Researcher: The target is the cell division protein ZapA from Pseudomonadota: MQATVKILDEDYAIECADCDHRRLEDLARALDTRLRGFSGDASALRRLVLTSLGLIDEAQATSAALARARCEIERLTDMLVEAQLGAHSQEPPDTPDRGRVSALRVAQGRA

The starting nanobody, numbered sequentially along its chain, is: DVQLVESGGGLVQPGGSLRLSCAASESTFPLRAMAWYRQGPGEQRELVAVIFTGGSTDYADSVKGRFTISRDNAKNMVYLLMSNLRPEDTAVYYCNRLSGGPWGQGTQVTVSS

Backbone model:
């Protein structure tokens, strides 16, 4: 199957089996819009190079930011688990053994 | 896409200086390569300066040594410090992503005695 897209008034035939032609046309339109934002003497090649550099730079920065965000989520999740474990350590003093640290626990648990 | 508002333009004498500002409202601004463009009377819009996400910069030959692009990611701001202005720098100045996108209103810079 072949899809034809138009970028900077030039047609490009793209071979794709079972491709989403609507998706491909939307991507081509988005690229065309970005390239037409450059004007004046800039050649089509220079526009493509600048757009590509911008997209690659942003993709790399986004990947790095995603990695940092995932690490922070893991850290916050660990803090929540620790807080929940701390809450469960306040079991009532109905344990039969008593005799010593129970008074200290009751005082701290009241606080 | 980033929503962008340019400001800081005005009338200035030759040899003067101006600092343009670009306020971005998108929280992903630090992840964008940004640029300043200009469009003079009867001319096409041209790239003036670029600043990448890591802070590296590049300039059009016509402004190299006179203009400085910078960014403040904490404030979502891009700046263009223009020094030693010439009448041929008269234009509407726009900021945008280097990769393109919708244009703002721009800010007018007029260099005239």
């Amino acid at each position: 199957m072949q899809a034809t897209v138009k970028i900077l008034d030039e047609d490009y035939a793209i071979e794709c089996a079972d491709c989403d032609h609507r998706r491909l046309e939307d991507l081509a339109r988005a690229l065309d819009t970005r390239l037409r934002g450059f004007s004046g003497d800039a050649s089509a090649l220079r526009r493509l190079v600048l757009t590509s550099l911008g997209l690659i730079d942003e993709a790399q920065a986004t990947s790095a930011a995603l990695a940092r965000a995932r690490c922070e989520i893991e850290r916050l999740t660990d803090m929540l688990v620790e807080a929940q474990l701390g809450a469960h350590s306040q079991e009532p003093p109905d344990t039969p053994d008593r005799g010593r640290v129970s008074a200290l626990r009751v005082a701290q648990g009241r606080a | 896409d980033v929503q962008l508002v340019e400001s800081g333009g005005g009338l200035v004498q030759p040899g003067g200086s101006l600092r343009l500002s670009c306020a971005a409202s998108e929280s992903t601004f630090p992840l964008r390569a940004m640029a300043w463009y200009r469009q003079g009377p009867g001319e096409q819009r041209e790239l003036v300066a670029v600043i990448f996400t890591g802070g590296s910069t590049d300039y059009a030959d016509s402004v190299k040594g006179r203009f400085t692009i910078s960014r403040d990611n904490a404030k979502n701001m891009v700046y263009l410090l223009m020094s030693n202005l010439r009448p041929e720098d008269t234009a509407v100045y726009y900021c945008n992503r280097l990769s393109g996108g919708p244009w703002g209103q721009g800010t007018q810079v007029t260099v005239s005695s």

All structures and effects here come from comparing predicted interfaces, and none is measured.

Round 1 is L98→K, in the nanobody's CDR3. What happens?

Modeller: It is predicted to be damaging. L98 rests against the target's L50 and G54, and with lysine there is no reliable docking. In this setting, a charged tip probably suits that nonpolar patch poorly. The starting design remains our template.

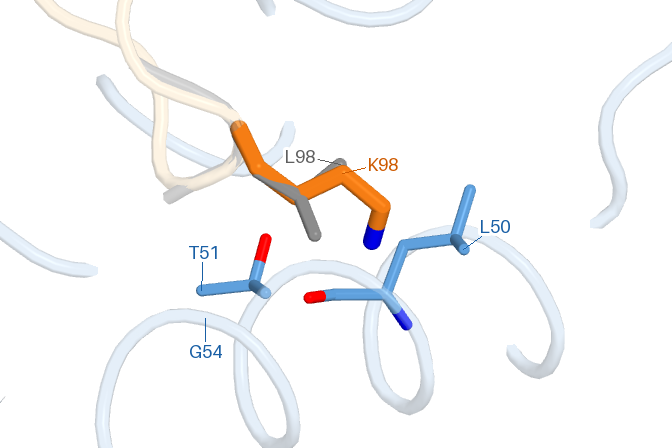
L98→K overlaid on the template's pose, with the old side chain gray, the new one orange and target residues L50, T51 and G54 blue. Dashes in these pictures mark polar contacts in a single prediction; some don't hold up in repeat predictions, and the text doesn't count them.

Researcher: Round 2 combines T53→V in CDR2 with R97→K and S99→A in CDR3.

Modeller: The modelled interaction gets weaker. In the template, T53 hydrogen-bonds to the target's D57, R97 forms a salt bridge with its E58, and S99 hydrogen-bonds to its R34 and E58. Valine and alanine lack hydroxyls, and lysine is shorter than arginine. The variant's placement is uncertain, and no single mutation can be blamed.

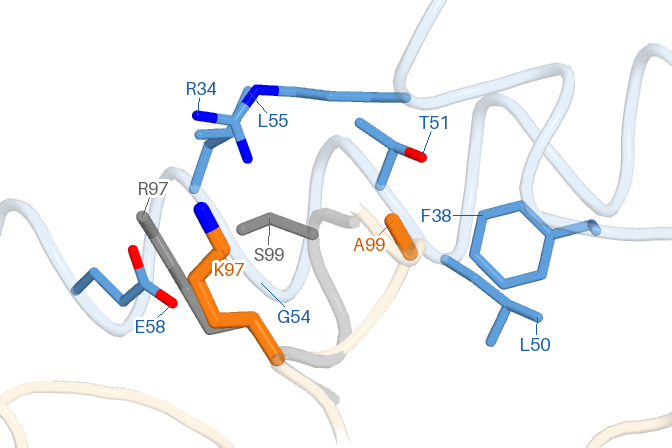
S99→A and R97→K overlaid on the template's pose, near target residues including R34, G54, L55 and E58.

Researcher: What about L31→E in CDR1, F52→D in CDR2 and L98→R for round 3?

Modeller: That set is predicted to be damaging, and it yields no dependable complex. L31 leans on the target's A61, F52 on its D57 and L98 on its L50 and G54. Each hydrophobic side chain becomes charged, and aspartate at 52 could repel the target's D57, though the effects cannot be separated.

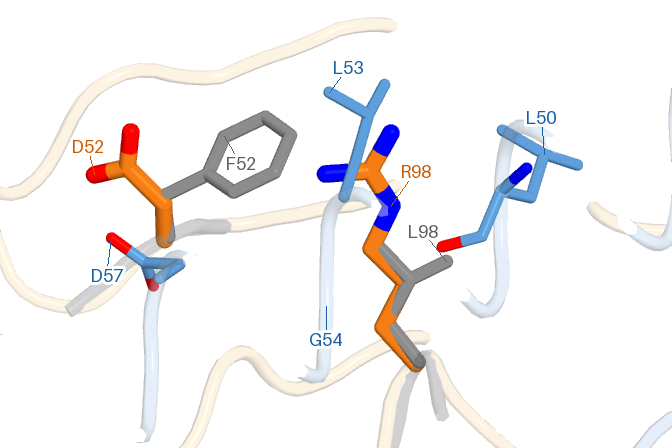
L98→R and F52→D overlaid on the template's pose, with target residues L50, L53, G54 and D57.

Researcher: Round 4 is T53→S alone.

Modeller: The modelled interaction weakens, and the binding position becomes unclear. Besides its hydrogen bonds, T53 fits against the target's D57 and A61. Serine keeps the hydroxyl but lacks the methyl group, so I infer that threonine's shape matters too.

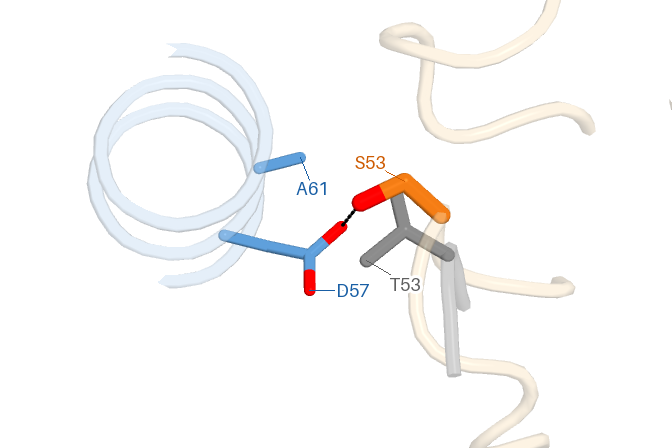
T53→S beside target residues D57 and A61.

Researcher: And L98→R by itself, in round 5?

Modeller: It is predicted to be damaging, with no trustworthy docking. Like lysine, arginine puts a long, charged side chain where leucine meets the target's L50 and G54, which this template seems unable to accommodate.

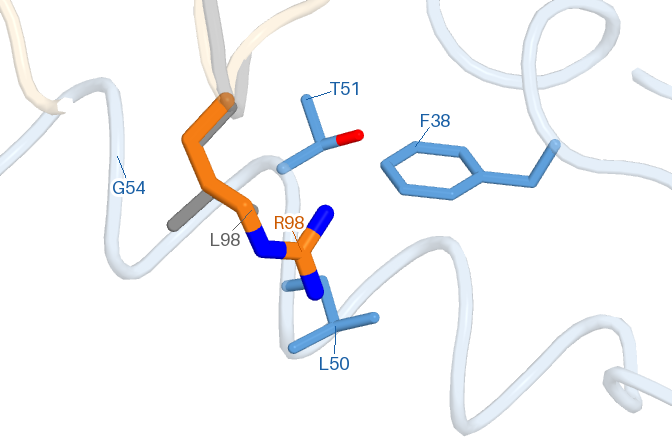
L98→R overlaid on the template's pose, with target residues F38, L50, T51 and G54.

Researcher: Round 6 brings R32→H, in CDR1.

Modeller: The modelled interaction is weaker. R32 forms a salt bridge with the target's E58, while the histidine variant has no well-defined placement. Histidine is shorter and mostly neutral, so it probably cannot replace a charge pair this template relies on.

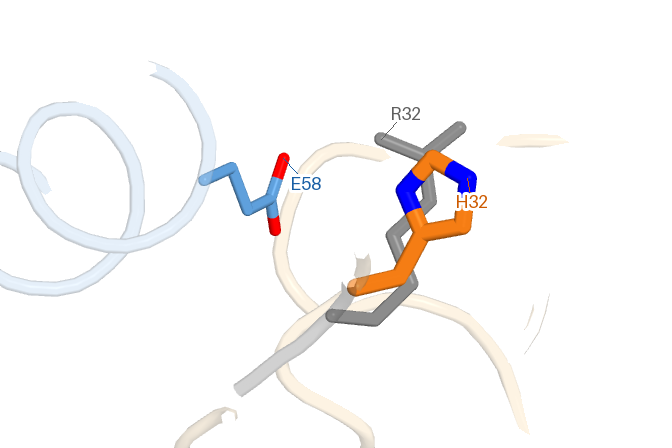
R32→H next to the target's E58.

Researcher: How does the neighbouring A33→V fare in round 7?

Modeller: It is predicted to be advantageous and becomes the template. Alanine offers only a backbone hydrogen bond to the target's E58. Valine keeps that and also nestles against the target's G54, D57 and E58, plausibly filling the space that glycine leaves on the helix.

The nanobody shifts as well. Its framework L47 reaches the target's F38 as its Y37 loses that contact, and its F52 gains the target's L53 and G54. R32 gives up its salt bridge, while R97 moves away from the target's similarly charged R34.

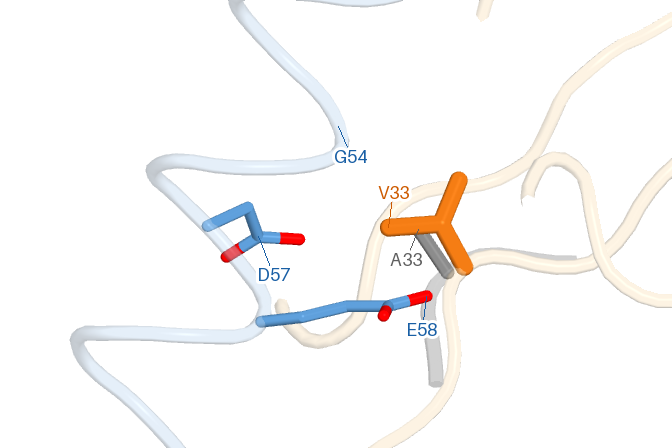
A33→V with target residues G54, D57 and E58.

Researcher: On that template, round 8 is T53→H.

Modeller: The modelled interaction gets much weaker, with no convincing complex. T53 still hydrogen-bonds to the target's D57 and sits against its A61. A histidine ring may be too bulky there. Since serine also fares worse, the site appears to favor threonine's particular size and shape.

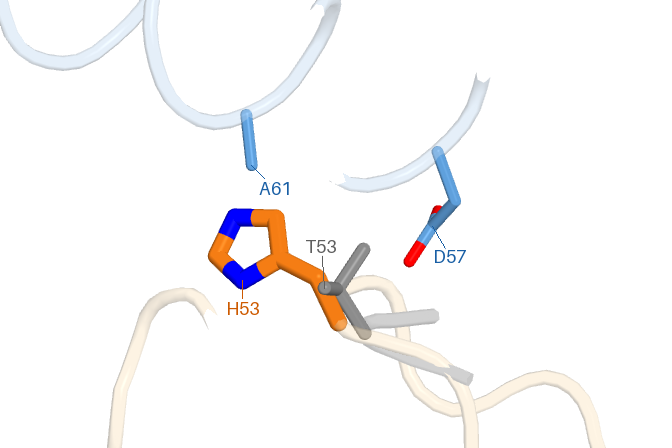
T53→H beside target residues D57 and A61.

Researcher: Round 9 returns to L98→K, now with V33 present.

Modeller: It is predicted to be severely damaging. L98 now only grazes the target's L50 and G54, yet lysine leaves the docking unresolved. Losing such light contacts hardly explains so large an effect.

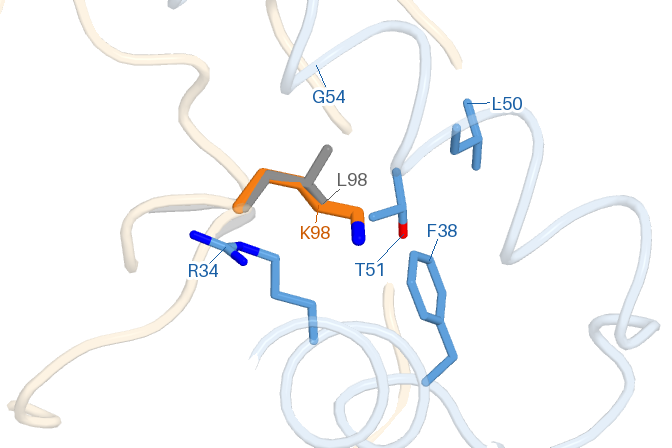
L98→K overlaid on the template's pose, near target residues including R34, F38, L50 and G54.

Researcher: And R32→H on this template, for round 10?

Modeller: Here it is predicted to be tolerated, with essentially no change, so the template stays. Arginine and histidine both merely brush the target's E58, and the nanobody's Y37 gains a contact with the target's G37. Unlike in round 6, there is no salt bridge to lose, which probably explains the difference.

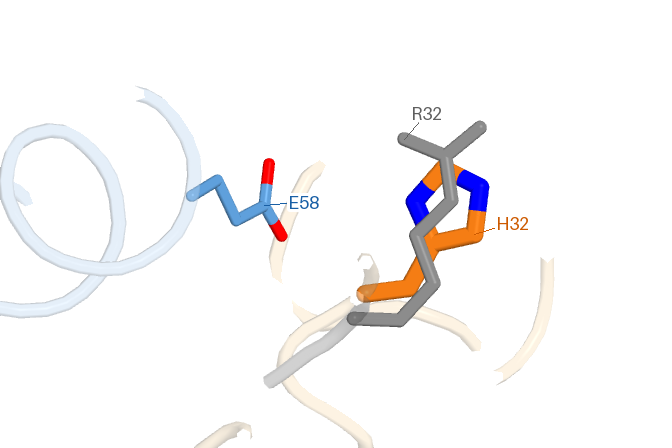
R32→H next to the target's E58.

Researcher: Round 11 puts R32→H and L98→K together with D58→Y in CDR2.

Modeller: The modelled interaction gets stronger, and all three carry forward. The nanobody's D58 has a salt bridge to the target's R46 and touches its L50. Tyrosine gives up the bridge but lies against both F38 and L50, hydrophobic partners suited to an aromatic ring. K98 now hydrogen-bonds to the backbone of the target's R34 and also rests on its F38. H32 still hardly meets the target's E58.

Researcher: How does that square with the earlier lysine results?

Modeller: L98→K alone is predicted to be damaging and R32→H neutral on the same template, so Y58 may create a setting that suits lysine. But D58→Y never appears alone, so the credit belongs to the combination.

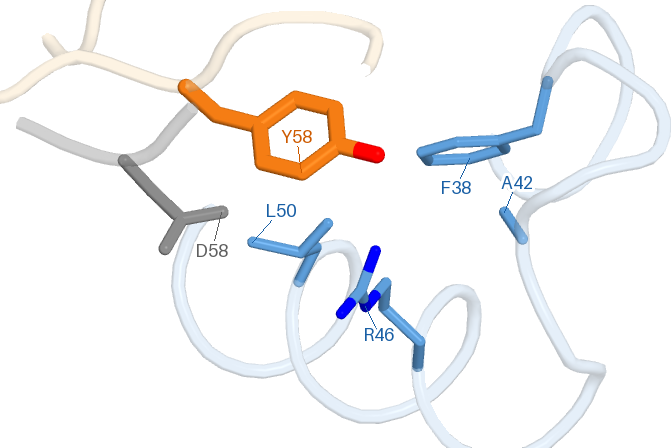
The nanobody's D58→Y with target residues F38, A42, R46 and L50.

Researcher: Round 12 is S56→I, also in CDR2.

Modeller: This is predicted to be advantageous, and it joins the template. Neither serine nor isoleucine makes a lasting contact with ZapA, so the contacts don't explain the gain. An effect on the loop's shape is possible, but that is a guess.

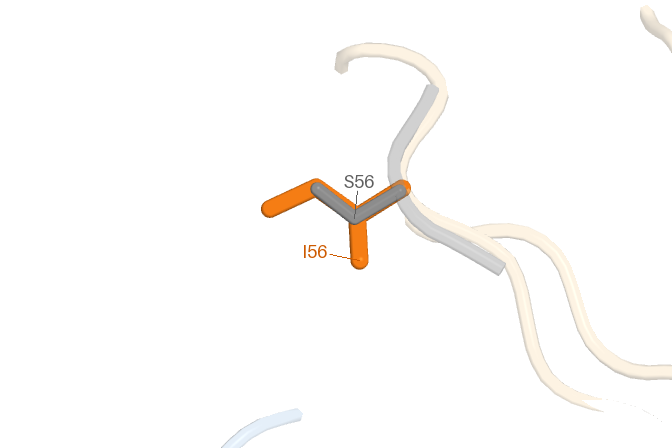
S56→I, with no target residue near enough to be drawn.

Researcher: What do F52→W, T53→I and the CDR3 mutation G100→K do in round 13?

Modeller: Together they make the modelled interaction far weaker and the placement unreliable. F52 covers the target's L53, G54 and D57, where tryptophan may not fit. Isoleucine lacks the hydroxyl that T53 can offer the target's D57. G100 only skims the target's T33, but lysine could restrict the loop. Any of these might be responsible.

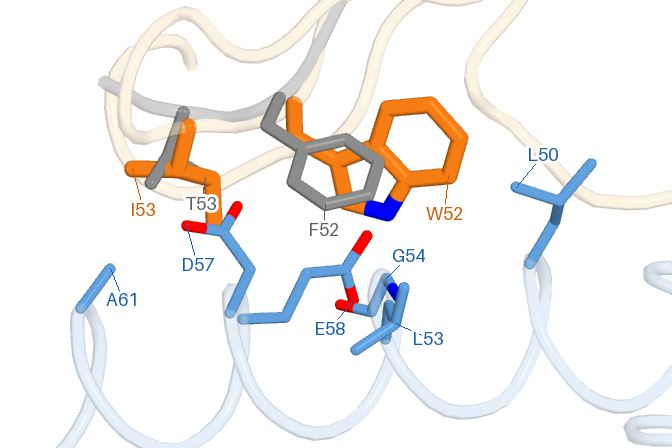
F52→W and T53→I overlaid on the template's pose, near target residues including L53, G54, D57 and A61.

Researcher: Round 14 has L31→V, V33→A and F52→Y.

Modeller: The combination is predicted to be very damaging, and no clear docking emerges. L31 spans the target's A61 and A65, and valine has less reach. V33→A undoes the advantageous mutation from round 7, trimming the side chain that meets the target's G54 and E58. Tyrosine adds a hydroxyl to a closely packed ring at 52. Their individual shares are unknown.

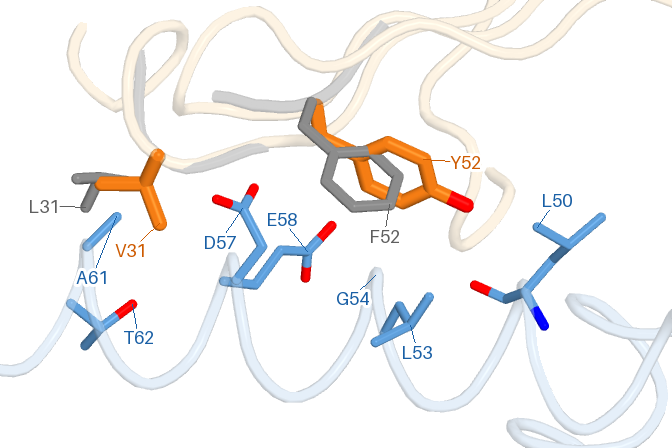
F52→Y and L31→V overlaid on the template's pose, near target residues including L53, G54, D57 and A61.

Researcher: And L31→P alone, in round 15?

Modeller: The modelled interaction gets weaker. Proline keeps the contact with the target's A61 but loses A65. The nanobody's F29 picks up A65 and its P30 meets the target's T62, apparently without making up the loss. Leucine's length and freer backbone probably suit this stretch of helix better.

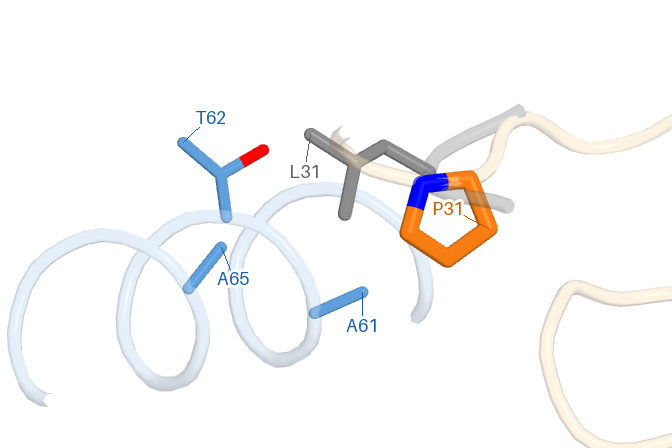
L31→P with target residues A61, T62 and A65.

Researcher: Round 16 combines L31→V with T53→D and G54→I in CDR2.

Modeller: That is predicted to be highly damaging, so the template stands. V31 touches the target's A61 and T62 but misses A65. D53 keeps the backbone hydrogen bond to the target's D57, but loses the other hydrogen bond and sets acid beside acid. I54 presses on that same D57, which glycine scarcely reaches.

Elsewhere, the nanobody's L47 trades its backbone hydrogen bond with the target's G37 for simple contact, and Y58 gains hydrogen bonds to the target's S39. Charge repulsion is a plausible cause of the decline, though it is not isolated.

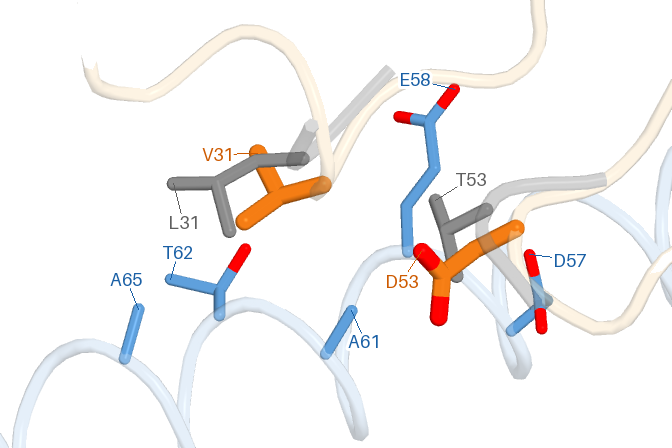
T53→D and L31→V near target residues including D57, A61, T62 and A65.

Researcher: Which design is best overall?

Modeller: The round 12 template, carrying R32→H, A33→V, S56→I, D58→Y and L98→K. Its interface is confidently modelled, and its predicted interaction is far stronger than the starting design's.

Its sequence is: DVQLVESGGGLVQPGGSLRLSCAASESTFPLHVMAWYRQGPGEQRELVAVIFTGGITYYADSVKGRFTISRDNAKNMVYLLMSNLRPEDTAVYYCNRKSGGPWGQGTQVTVSS

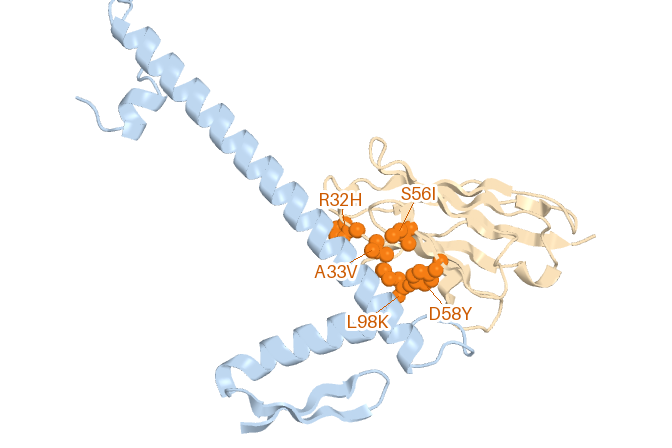
The final complex, with ZapA pale blue, the nanobody pale orange and the side chains that differ from the start as orange spheres.

Researcher: So what does ZapA want from a binder?

Modeller: Along the target helix from L53 to A65, the predictions favor closely fitting side chains. These are leucine at nanobody position 31 across the target's A61 and A65, valine at 33 against its G54 and E58, and threonine at 53 hydrogen-bonding to its D57. Phenylalanine at 52 covers the target's L53, G54 and D57, though its replacements appear only in combinations.

Around the target's F38, they favor the nanobody's Y58 and K98 together, alongside L47, which also hydrogen-bonds to the backbone of the target's G37. Isoleucine at 56 is favored for unclear reasons, and histidine at 32 is tolerated once the salt bridge there is gone. The nanobody's D61 remains near the target's D41, a like-charge pairing whose effect is untested.

The predictions argue against replacing T53, putting proline at 31, or adding a positive charge at 98 without the accompanying mutations. Less certainly, they also disfavor acidic side chains facing the target's D57.